Designing a nanobody against 8-oxo-dGTP diphosphatase

A leucine in a loop of 8-oxo-dGTP diphosphatase is the landmark of this binding site, offering both a greasy side chain and a backbone available for hydrogen bonding. Elsewhere in the site, the target's strands present a hydrophobic patch.

Target sequence: MKKHIEVVAAVIIADQQVLCAQRSDSMSLPLLWEFPGGKVEPGESKSTALKREIKEELLCDIVVEDKITTTTYDYDFGVVHLHSYHCTLQTQAPTLTEHKAMKWLNITELQQLAWAPADISTVNMISQFY

Starting nanobody: EVQLLESGGGEVQPGGSLRLSCAASGFTLSDYVMSWYRQAPGKQREWVSTITPGGITVYAESVKGRFTISRDNAKNTLYLQMSSLRAEDTAVYYCAKFLGFGGITISPNDGNYYWGQGTLVTVKP

This is the structural model for those sequences.
């Protein structure tokens, strides 16, 4: 019986642009682009996990809005449920702590980036609603 | 059973070219993130290049403009075309299949790869 892993990702939108983060050279999947987020810890709600991860990765506070999509990936190590949420900035502009770069892109520009495979479904969903 | 069989390595003069191949079996290569890594004697394994299922390619700065990653889906084979080779490119080159969940840290498989046995590239001084 495979374990189930809950993962959250933030689609942060400001001024009709989407925040995109680039993985560093030292990370797995180097230089691919992603929506920032992380694993939901035991006893933690998805909203709490997302706020925590974004504070750690971007040093900013967000409001977690509507869910965009849930994508399920079946791996040998477990079943991963990726929950992507629309988010807005509450306080500071983002500051990178781990990622190599970030970009604010219009929805029509998202397809120009080399996305990590896990985020492709979310990119497609967002692009469809432009 | 997953297998990755690299070939095409050898000795070459500086400025020369080689094409590495990685024949994959046991899975459909185009469904996965595939990479080349290399390891010079006494050094840590170093990322070289990646191709995504969608065909997007990315390169380490040290090889950008000199190396091209590609694949032939009909042959289930990954390639690395190397040109303008330098002495510092001497290494064992590995084909790698990404096994983890991309973009988000999850233990234990974040960053895990299935590795081929490697093929030696020697650029003469």
């Amino acid at each position: 019986m495979k374990k189930h892993i809950e993962v959250v990702a933030a689609v942060i939108i400001a001024d009709q642009q989407v925040l995109c983060a680039q993985r560093s050279d030292s990370m797995s999947l180097p230089l691919l682009w992603e929506f920032p987020g992380g694993k939901v810890e035991p006893g933690e709600s998805k909203s709490t996990a997302l706020k925590r991860e974004i504070k750690e990765e971007l040093l900013c506070d967000i409001v977690v809005e509507d869910k965009i999509t849930t994508t399920t990936y079946d791996y040998d190590f477990g079943v991963v449920h990726l929950h992507s949420y629309h988010c807005t900035l509450q306080t500071q502009a983002p500051t990178l702590t781990e990622h190599k770069a970030m970009k604010w892109l219009n929805i029509t520009e998202l397809q120009q980036l080399a996305w990590a495979p896990a985020d492709i479904s979310t990119v497609n969903m967002i692009s469809q609603f432009y | 059973e997953v297998q990755l069989l690299e070939s095409g390595g050898g000795e070459v003069q500086p400025g020369g070219s080689l094409r590495l191949s990685c024949a994959a079996s046991g899975f459909t290569l185009s469904d996965y993130v595939m990479s080349w890594y290399r390891q010079a004697p006494g050094k840590q394994r170093e990322w070289v290049s990646t191709i995504t299922p969608g065909g997007i390619t990315v390169y380490a700065e040290s090889v950008k403009g000199r190396f091209t990653i590609s694949r032939d889906n009909a042959k289930n084979t990954l390639y690395l075309q190397m040109s303008s080779l330098r002495a510092e490119d001497t290494a064992v080159y590995y084909c790698a299949k990404f096994l983890g969940f991309g973009g988000i840290t999850i233990s234990p498989n974040d960053g895990n790869y299935y590795w081929g046995q490697g093929t030696l590239v020697t650029v003469k001084p």

That leucine, target L29, initially meets binder V33, F98 and Y113, while binder F101 rests on the strand patch. Numbering runs sequentially along each chain, without an antibody scheme. Every structure and binding effect described here is computed, not measured. Each step makes substitutions in the binder, starting from the best design so far, and is judged against that design.

1. G54 in CDR2 has no lasting contact with the target. Does the G54N variant bind more tightly or more loosely than the starting design? Prediction: Neither; it is expected to bind about as well. The asparagine only grazes target I120, and binder I106 loses its contact with target F77. The starting design stays.

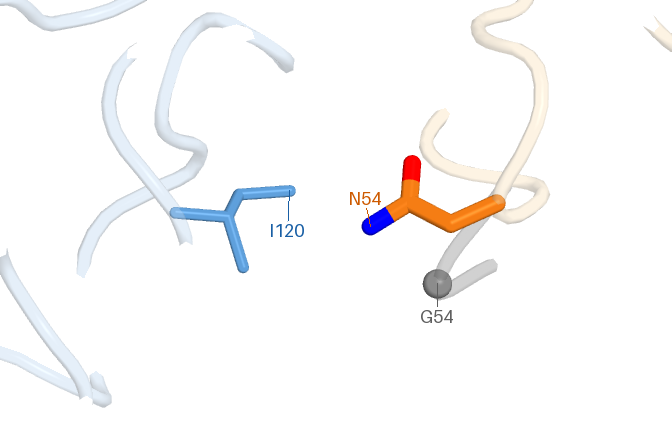
G54N is shown near target I120, with the old residue gray, the new side chain orange and the target blue. These views use one predicted model apiece and draw its polar contacts as dashes; a bond that most other predictions lack is treated as absent in the text.

2. In CDR3, F98 rests against target S28 and L29, while N112 makes no consistent contact. Would you expect F98D with N112L to loosen the binder's hold? Prediction: No, the modelled hold tightens. D98 keeps both contacts and adds a hydrogen bond to the L29 backbone, as binder Y113 loses its own. L112 brushes S28. Binder W47, L99 and G103 gain contacts with target D25, F77 and E34, respectively. This wider engagement may explain the gain, though neither substitution can be credited alone. Both carry forward.

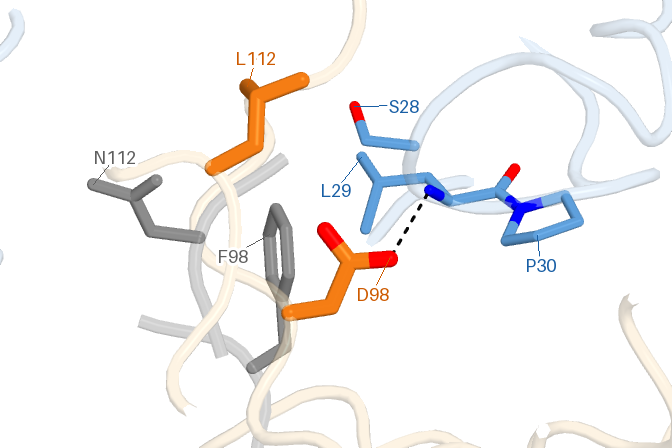
F98D and N112L are shown with target S28, L29 and P30.

3. In CDR3, F101 nestles among target V7, Y73, Y75, V80, L82 and A118. Binder T105 hydrogen-bonds to target E57, and L112 brushes target S28. Should you expect F101V, T105Y and L112D to boost binding? Prediction: No, expect a steep decline. No reliable binding arrangement emerges. Removing the large ring from the hydrophobic patch is a plausible cause, but the other substitutions may contribute. None is kept.

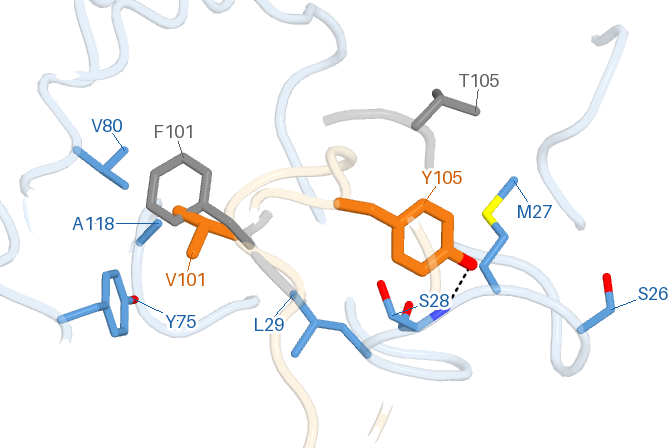
F101V and T105Y are shown with target residues including L29, Y75, V80 and A118.

4. I104 in CDR3 lies against target V7 and K39, with a backbone hydrogen bond to target R23. G54 in CDR2 and P108 and N109 in CDR3 have no stable partners. Do G54N, I104V, P108D and N109G make binding tighter or looser? Prediction: Tighter, as modelled. V104 touches target V7, G38 and K39 without the R23 bond, N54 grazes target I120, and D108 and G109 remain unengaged. These contacts do not clearly explain the gain. All four substitutions carry forward.

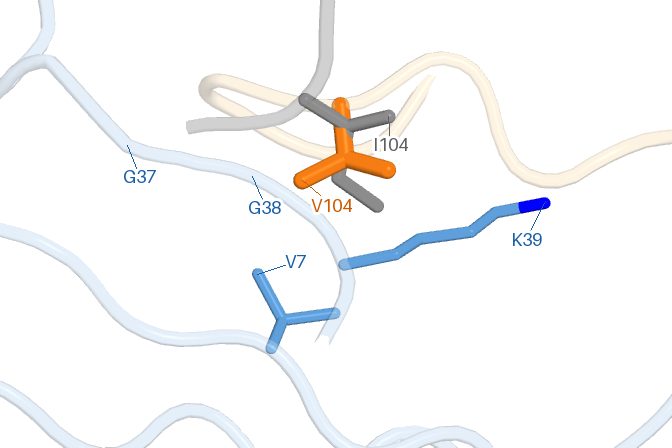
I104V is shown with target V7, G37, G38 and K39.

5. T52 in CDR2 leans on target L32, and the backbone of G103 in CDR3 hydrogen-bonds to target E34. Would you expect T52D with G103E to loosen the hold? Prediction: Yes, the computed hold loosens greatly. The binder has no convincing placement. One new carboxylate would face a leucine and the other a glutamate, so either burial of charge or repulsion could be responsible. Both are dropped.

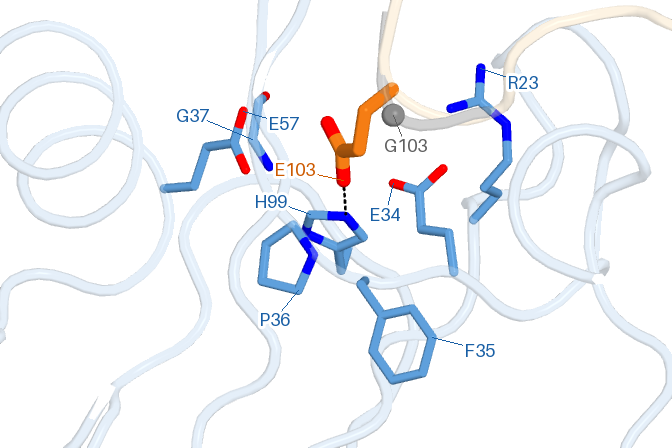
G103E is shown with target residues including R23, E34, E57 and H99.

6. In CDR3, G100 lightly touches target S28, L29 and Y75, and F101 occupies the hydrophobic patch. Should you expect G100E with F101L to boost binding? Prediction: No, a large decline is expected. The binder shifts. E100 contacts target Y73, P117 and A118 and forms hydrogen bonds with Y75 and A118, but L101 lacks the ring's contacts with target V7 and Y75. Binder I106 gains a contact, while W47, P53 and D98 lose packing. The new bonds apparently cannot make up for the altered fit, and the pair is discarded.

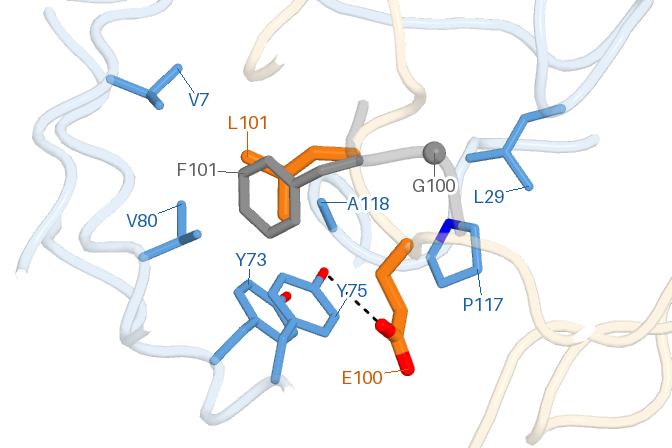
G100E and F101L are shown with target residues including Y73, Y75, P117 and A118.

7. In CDR2, T50 skims target P30, N54 skims target I120, and V58 skims target P30 and L32. I106 in CDR3 sits against target I5, Y75 and F77. Do T50L, N54V, V58F and I106Y make binding tighter or looser? Prediction: Far looser, with no dependable modelled complex. The larger side chains at 50, 58 and 106 may crowd the interface, though their effects cannot be separated. The step 4 design stays.

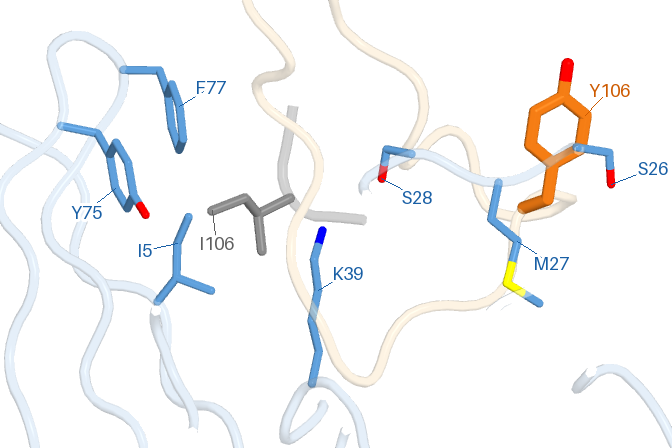
I106Y is shown with target residues including I5, K39, Y75 and F77, with the variant laid onto the earlier design's pose.

8. Binder T50 has only that glancing contact with target P30. Would you expect T50I alone to loosen the hold? Prediction: Yes, the predicted hold weakens sharply. No trustworthy placement is found, and the substitution is dropped. Isoleucine adds bulk and removes a hydroxyl, as leucine does in step 7, so this position may need something small or polar. A light contact does not guarantee spare room.

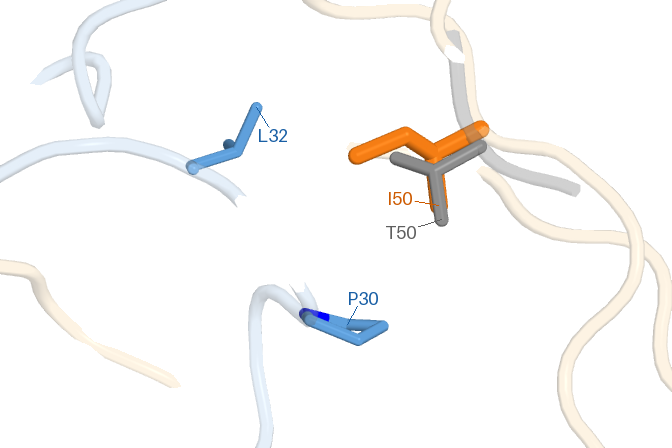
T50I is shown with target P30 and L32.

9. Y113, near the end of CDR3, rests on target S28. Should you expect Y113W to boost binding? Prediction: Yes, a boost is expected. Tryptophan keeps the S28 contact and also reaches target M27. Its broader ring probably covers more of this target loop. Y113W carries forward.

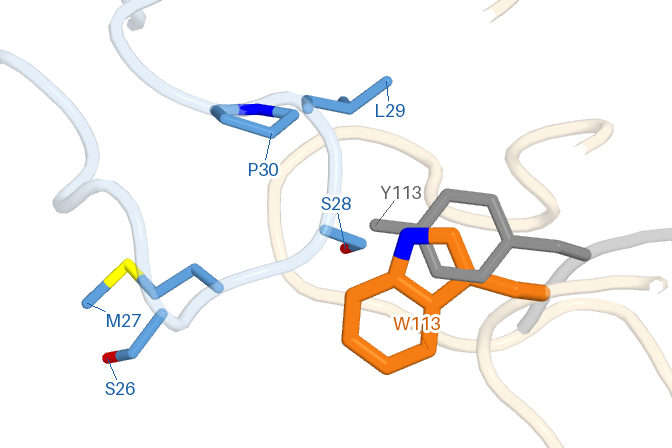
Y113W is shown beside target residues S26 through P30.

10. G102 in CDR3 just grazes target L29 and E34. Does the G102W variant bind more tightly or more loosely than the best design so far? Prediction: More loosely, as computed. Tryptophan contacts target V7, L82 and D119 and hydrogen-bonds to D119, while binder K97 gains a salt bridge with target D76. Binder V104, however, loses target V7. The added contacts do not explain a decline; perhaps the ring displaces its neighbours, or the loop needs glycine's flexibility. G102 stays.

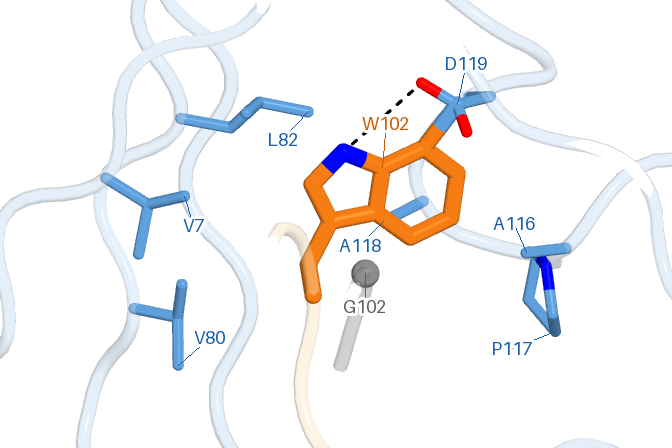
G102W is shown with target residues including V7, L82 and D119.

11. V33 in CDR1 touches target L29, L32 and P117, and P53 in CDR2 also meets P117. Binder F101 sits on the hydrophobic patch, with G102 grazing target L29 and E34. Would you expect V33A, P53S, F101L and G102I to loosen the hold? Prediction: Yes, it is expected to loosen severely. No credible complex forms. Trimming established nonpolar contacts while enlarging a glycine could spoil the fit in several ways. All four are discarded.

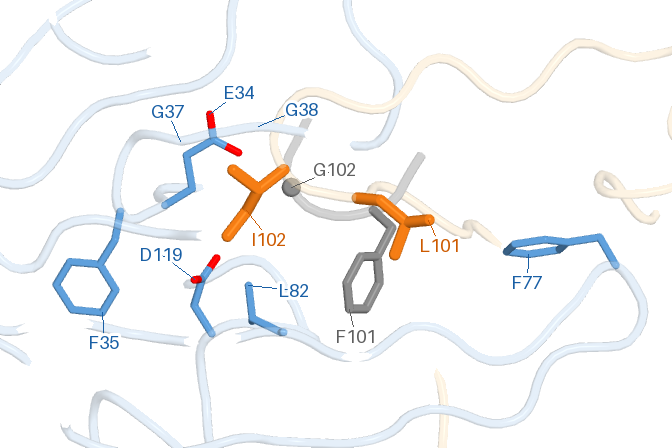
F101L and G102I are shown with target residues including E34, F77, L82 and D119.

12. D98 in CDR3 touches target S28 and L29 and hydrogen-bonds to the L29 backbone. Should you expect D98Y to boost binding? Prediction: No, expect a sharp decline. The binder cannot be placed reliably. In this version of the interface, the aspartate's hydrogen bond may help seat CDR3 in a way the much longer tyrosine cannot. D98 stays.

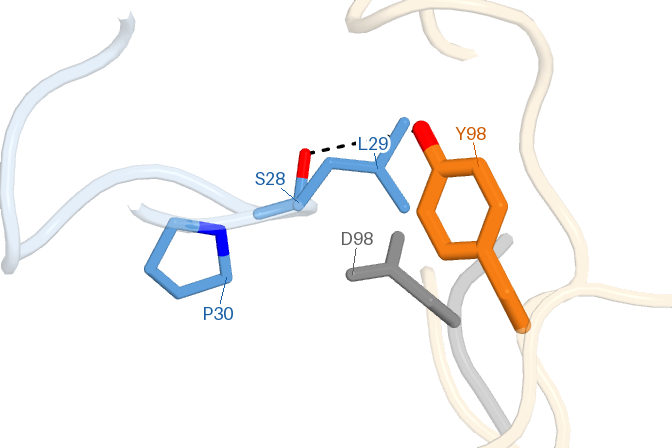
D98Y is shown with target S28, L29 and P30.

13. Y59 in CDR2 brushes target L31. In CDR3, F101 contacts target Y73, Y75, V80, L82 and A118, while S107 has no regular partner. Do Y59I, F101P and S107K make binding tighter or looser? Prediction: Much looser in the model. The binder moves, and P101 merely skims target Y73, D74 and Y75. I59 still brushes L31, K107 forms a salt bridge with target E57, and binder V58 gains packing against target L32. Losing the aromatic anchor probably outweighs these additions. None is kept.

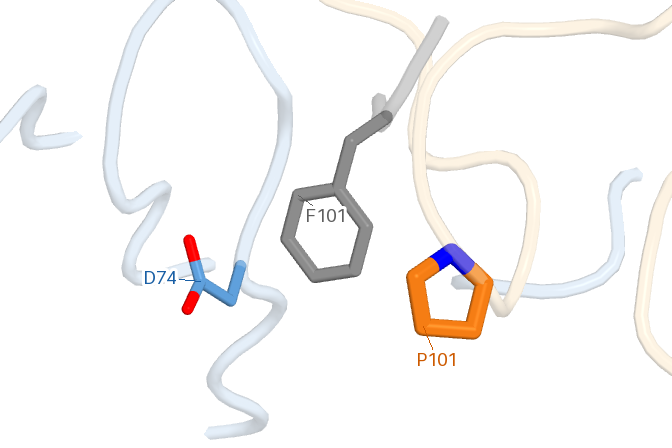
F101P is shown near target D74, with the old binder laid onto the new pose.

14. I56 in CDR2 rests on target A114, and binder D98 holds target S28 and L29. Would you expect I56K with D98Y to loosen the hold? Prediction: Yes, the modelled hold is far weaker. K56 reaches target Q112 as well as A114, while Y98 meets target L29 and P117 without the backbone bond. Binder T50 and G100 gain contacts, W113 moves from target S28 to L29, and W47 and P53 lose target D25 and P117, respectively. The tyrosine may be accommodated at its neighbours' expense. The pair is dropped.

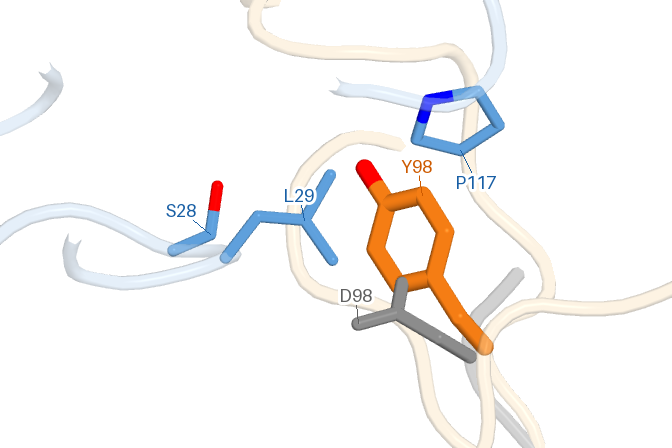
D98Y is shown with target S28, L29 and P117, with the old binder laid onto the new pose.

15. Binder I56 touches target A114, whereas L99 in CDR3 now has no persistent contact. Should you expect I56K with L99V to boost binding? Prediction: No, expect a decline. K56 keeps the A114 contact, and V99 grazes target Y75 and F77. The contacts offer little explanation, though placing a charge beside alanine may carry a cost. The step 9 design stays.

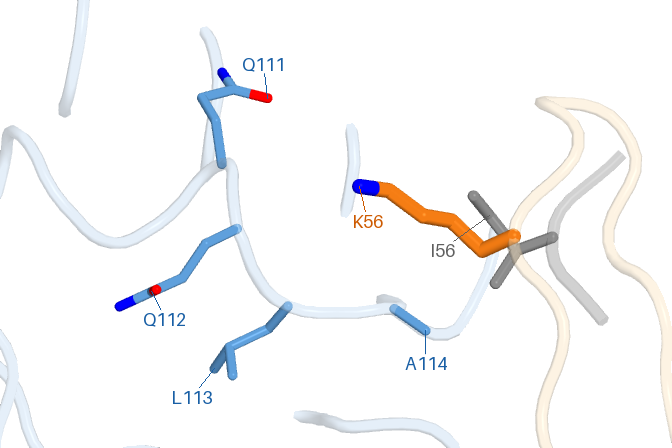
I56K is shown with target Q111, Q112, L113 and A114.

16. Binder T52 leans on target L32, I56 on target A114, and D98 on target S28 and L29. Do T52V, I56K and D98Y make binding tighter or looser? Prediction: Tighter than the best design so far, as computed. V52 spans target L32 and A114, K56 lies along target Q112, L113 and A114, and Y98 touches L29. Binder V58 and D108 gain packing on target L32 and I5, and G102 forms a backbone hydrogen bond with target A118, although W47 and W113 lose target D25 and S28. Only T52V separates this variant from step 14, so valine makes the difference in this combination. Replacing a hydroxyl with a methyl probably suits its nonpolar neighbours. All three carry forward.

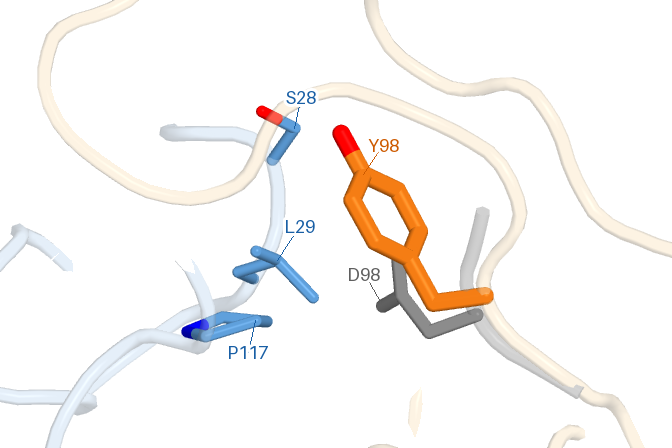
D98Y appears beside target S28, L29 and P117, with the old binder superimposed on the new pose.

17. The backbone of G103 in CDR3 now hydrogen-bonds to target R23. Would you expect G103F to loosen the hold? Prediction: Yes, the predicted hold loosens greatly. The ring contacts target V7, G37, G38 and A118, but the R23 bond disappears, along with the contacts that binder V58, G102 and D108 gain in step 16. Consistent with step 5, this position seems unable to take a bulky side chain without disturbing the loop. G103 stays.

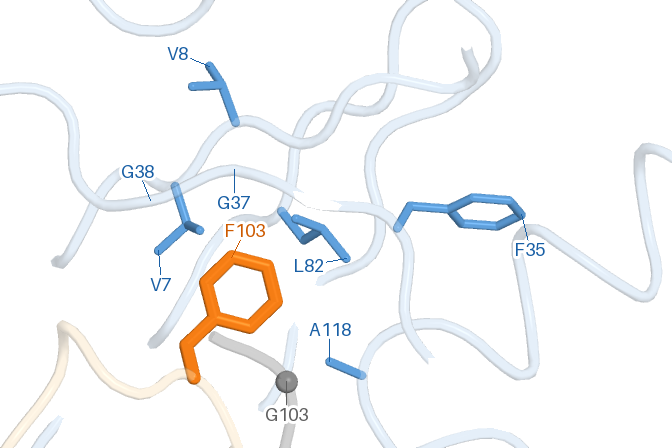
G103F is shown with target residues including V7, G37, G38 and A118, with the old binder laid onto the new pose.

18. Y98 in CDR3 lies against target L29. Should you expect Y98W to boost binding? Prediction: Yes, the model favors a boost. Tryptophan retains L29 and restores this position's contact with target S28. In the rearranged interface, its larger face probably covers the loop better than tyrosine does. Y98W is kept.

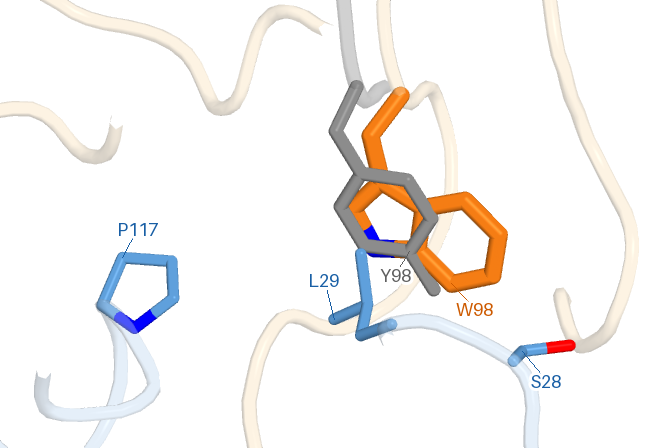
Y98W is shown with target S28, L29 and P117.

The step 18 design is the best overall, with a confidently modelled interface and far better predicted binding than the start. It carries T52V, G54N, I56K, F98W, I104V, P108D, N109G, N112L and Y113W.

Final nanobody: EVQLLESGGGEVQPGGSLRLSCAASGFTLSDYVMSWYRQAPGKQREWVSTIVPNGKTVYAESVKGRFTISRDNAKNTLYLQMSSLRAEDTAVYYCAKWLGFGGVTISDGDGLWYWGQGTLVTVKP

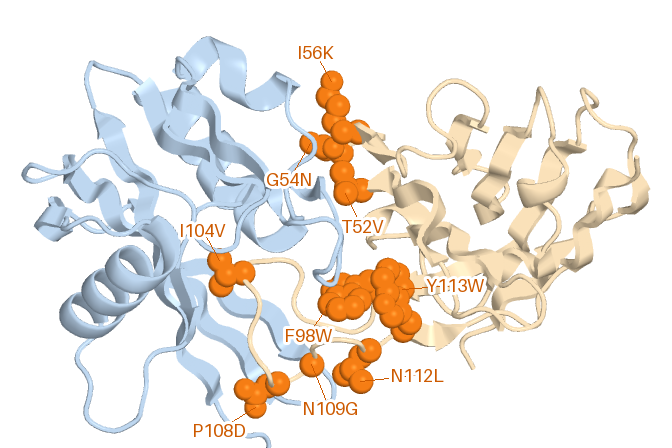
The final complex is shown with the target pale blue, the binder pale orange and the side chains that differ from the start as orange spheres.

The predictions favor a binder that keeps phenylalanine at 101, against target Y73, Y75, V80, L82 and A118. Every variant replacing it fares far worse, although each carries other substitutions. Glycines are preferred at binder 102 and 103, whose backbones hydrogen-bond to target A118 and R23. Further along CDR3, V104 and I106 supply aliphatic packing, T105 bonds to target R23, and D108 forms salt bridges with target K3 and K39, though none of these is tested alone.

Around target S28 and L29, the predictions favor tryptophans at binder 98 and 113. Binder V33, W47, V52, P53 and V58 provide a nonpolar surface for target L29 through L32 and P117. Context matters here: tyrosine at 98 and lysine at 56 enter an improved design only alongside valine at 52. The changes to avoid are bulk at binder 102 or 103, a larger greasy side chain at 50, and loss of the ring at 101, even when the variant offers new contacts elsewhere.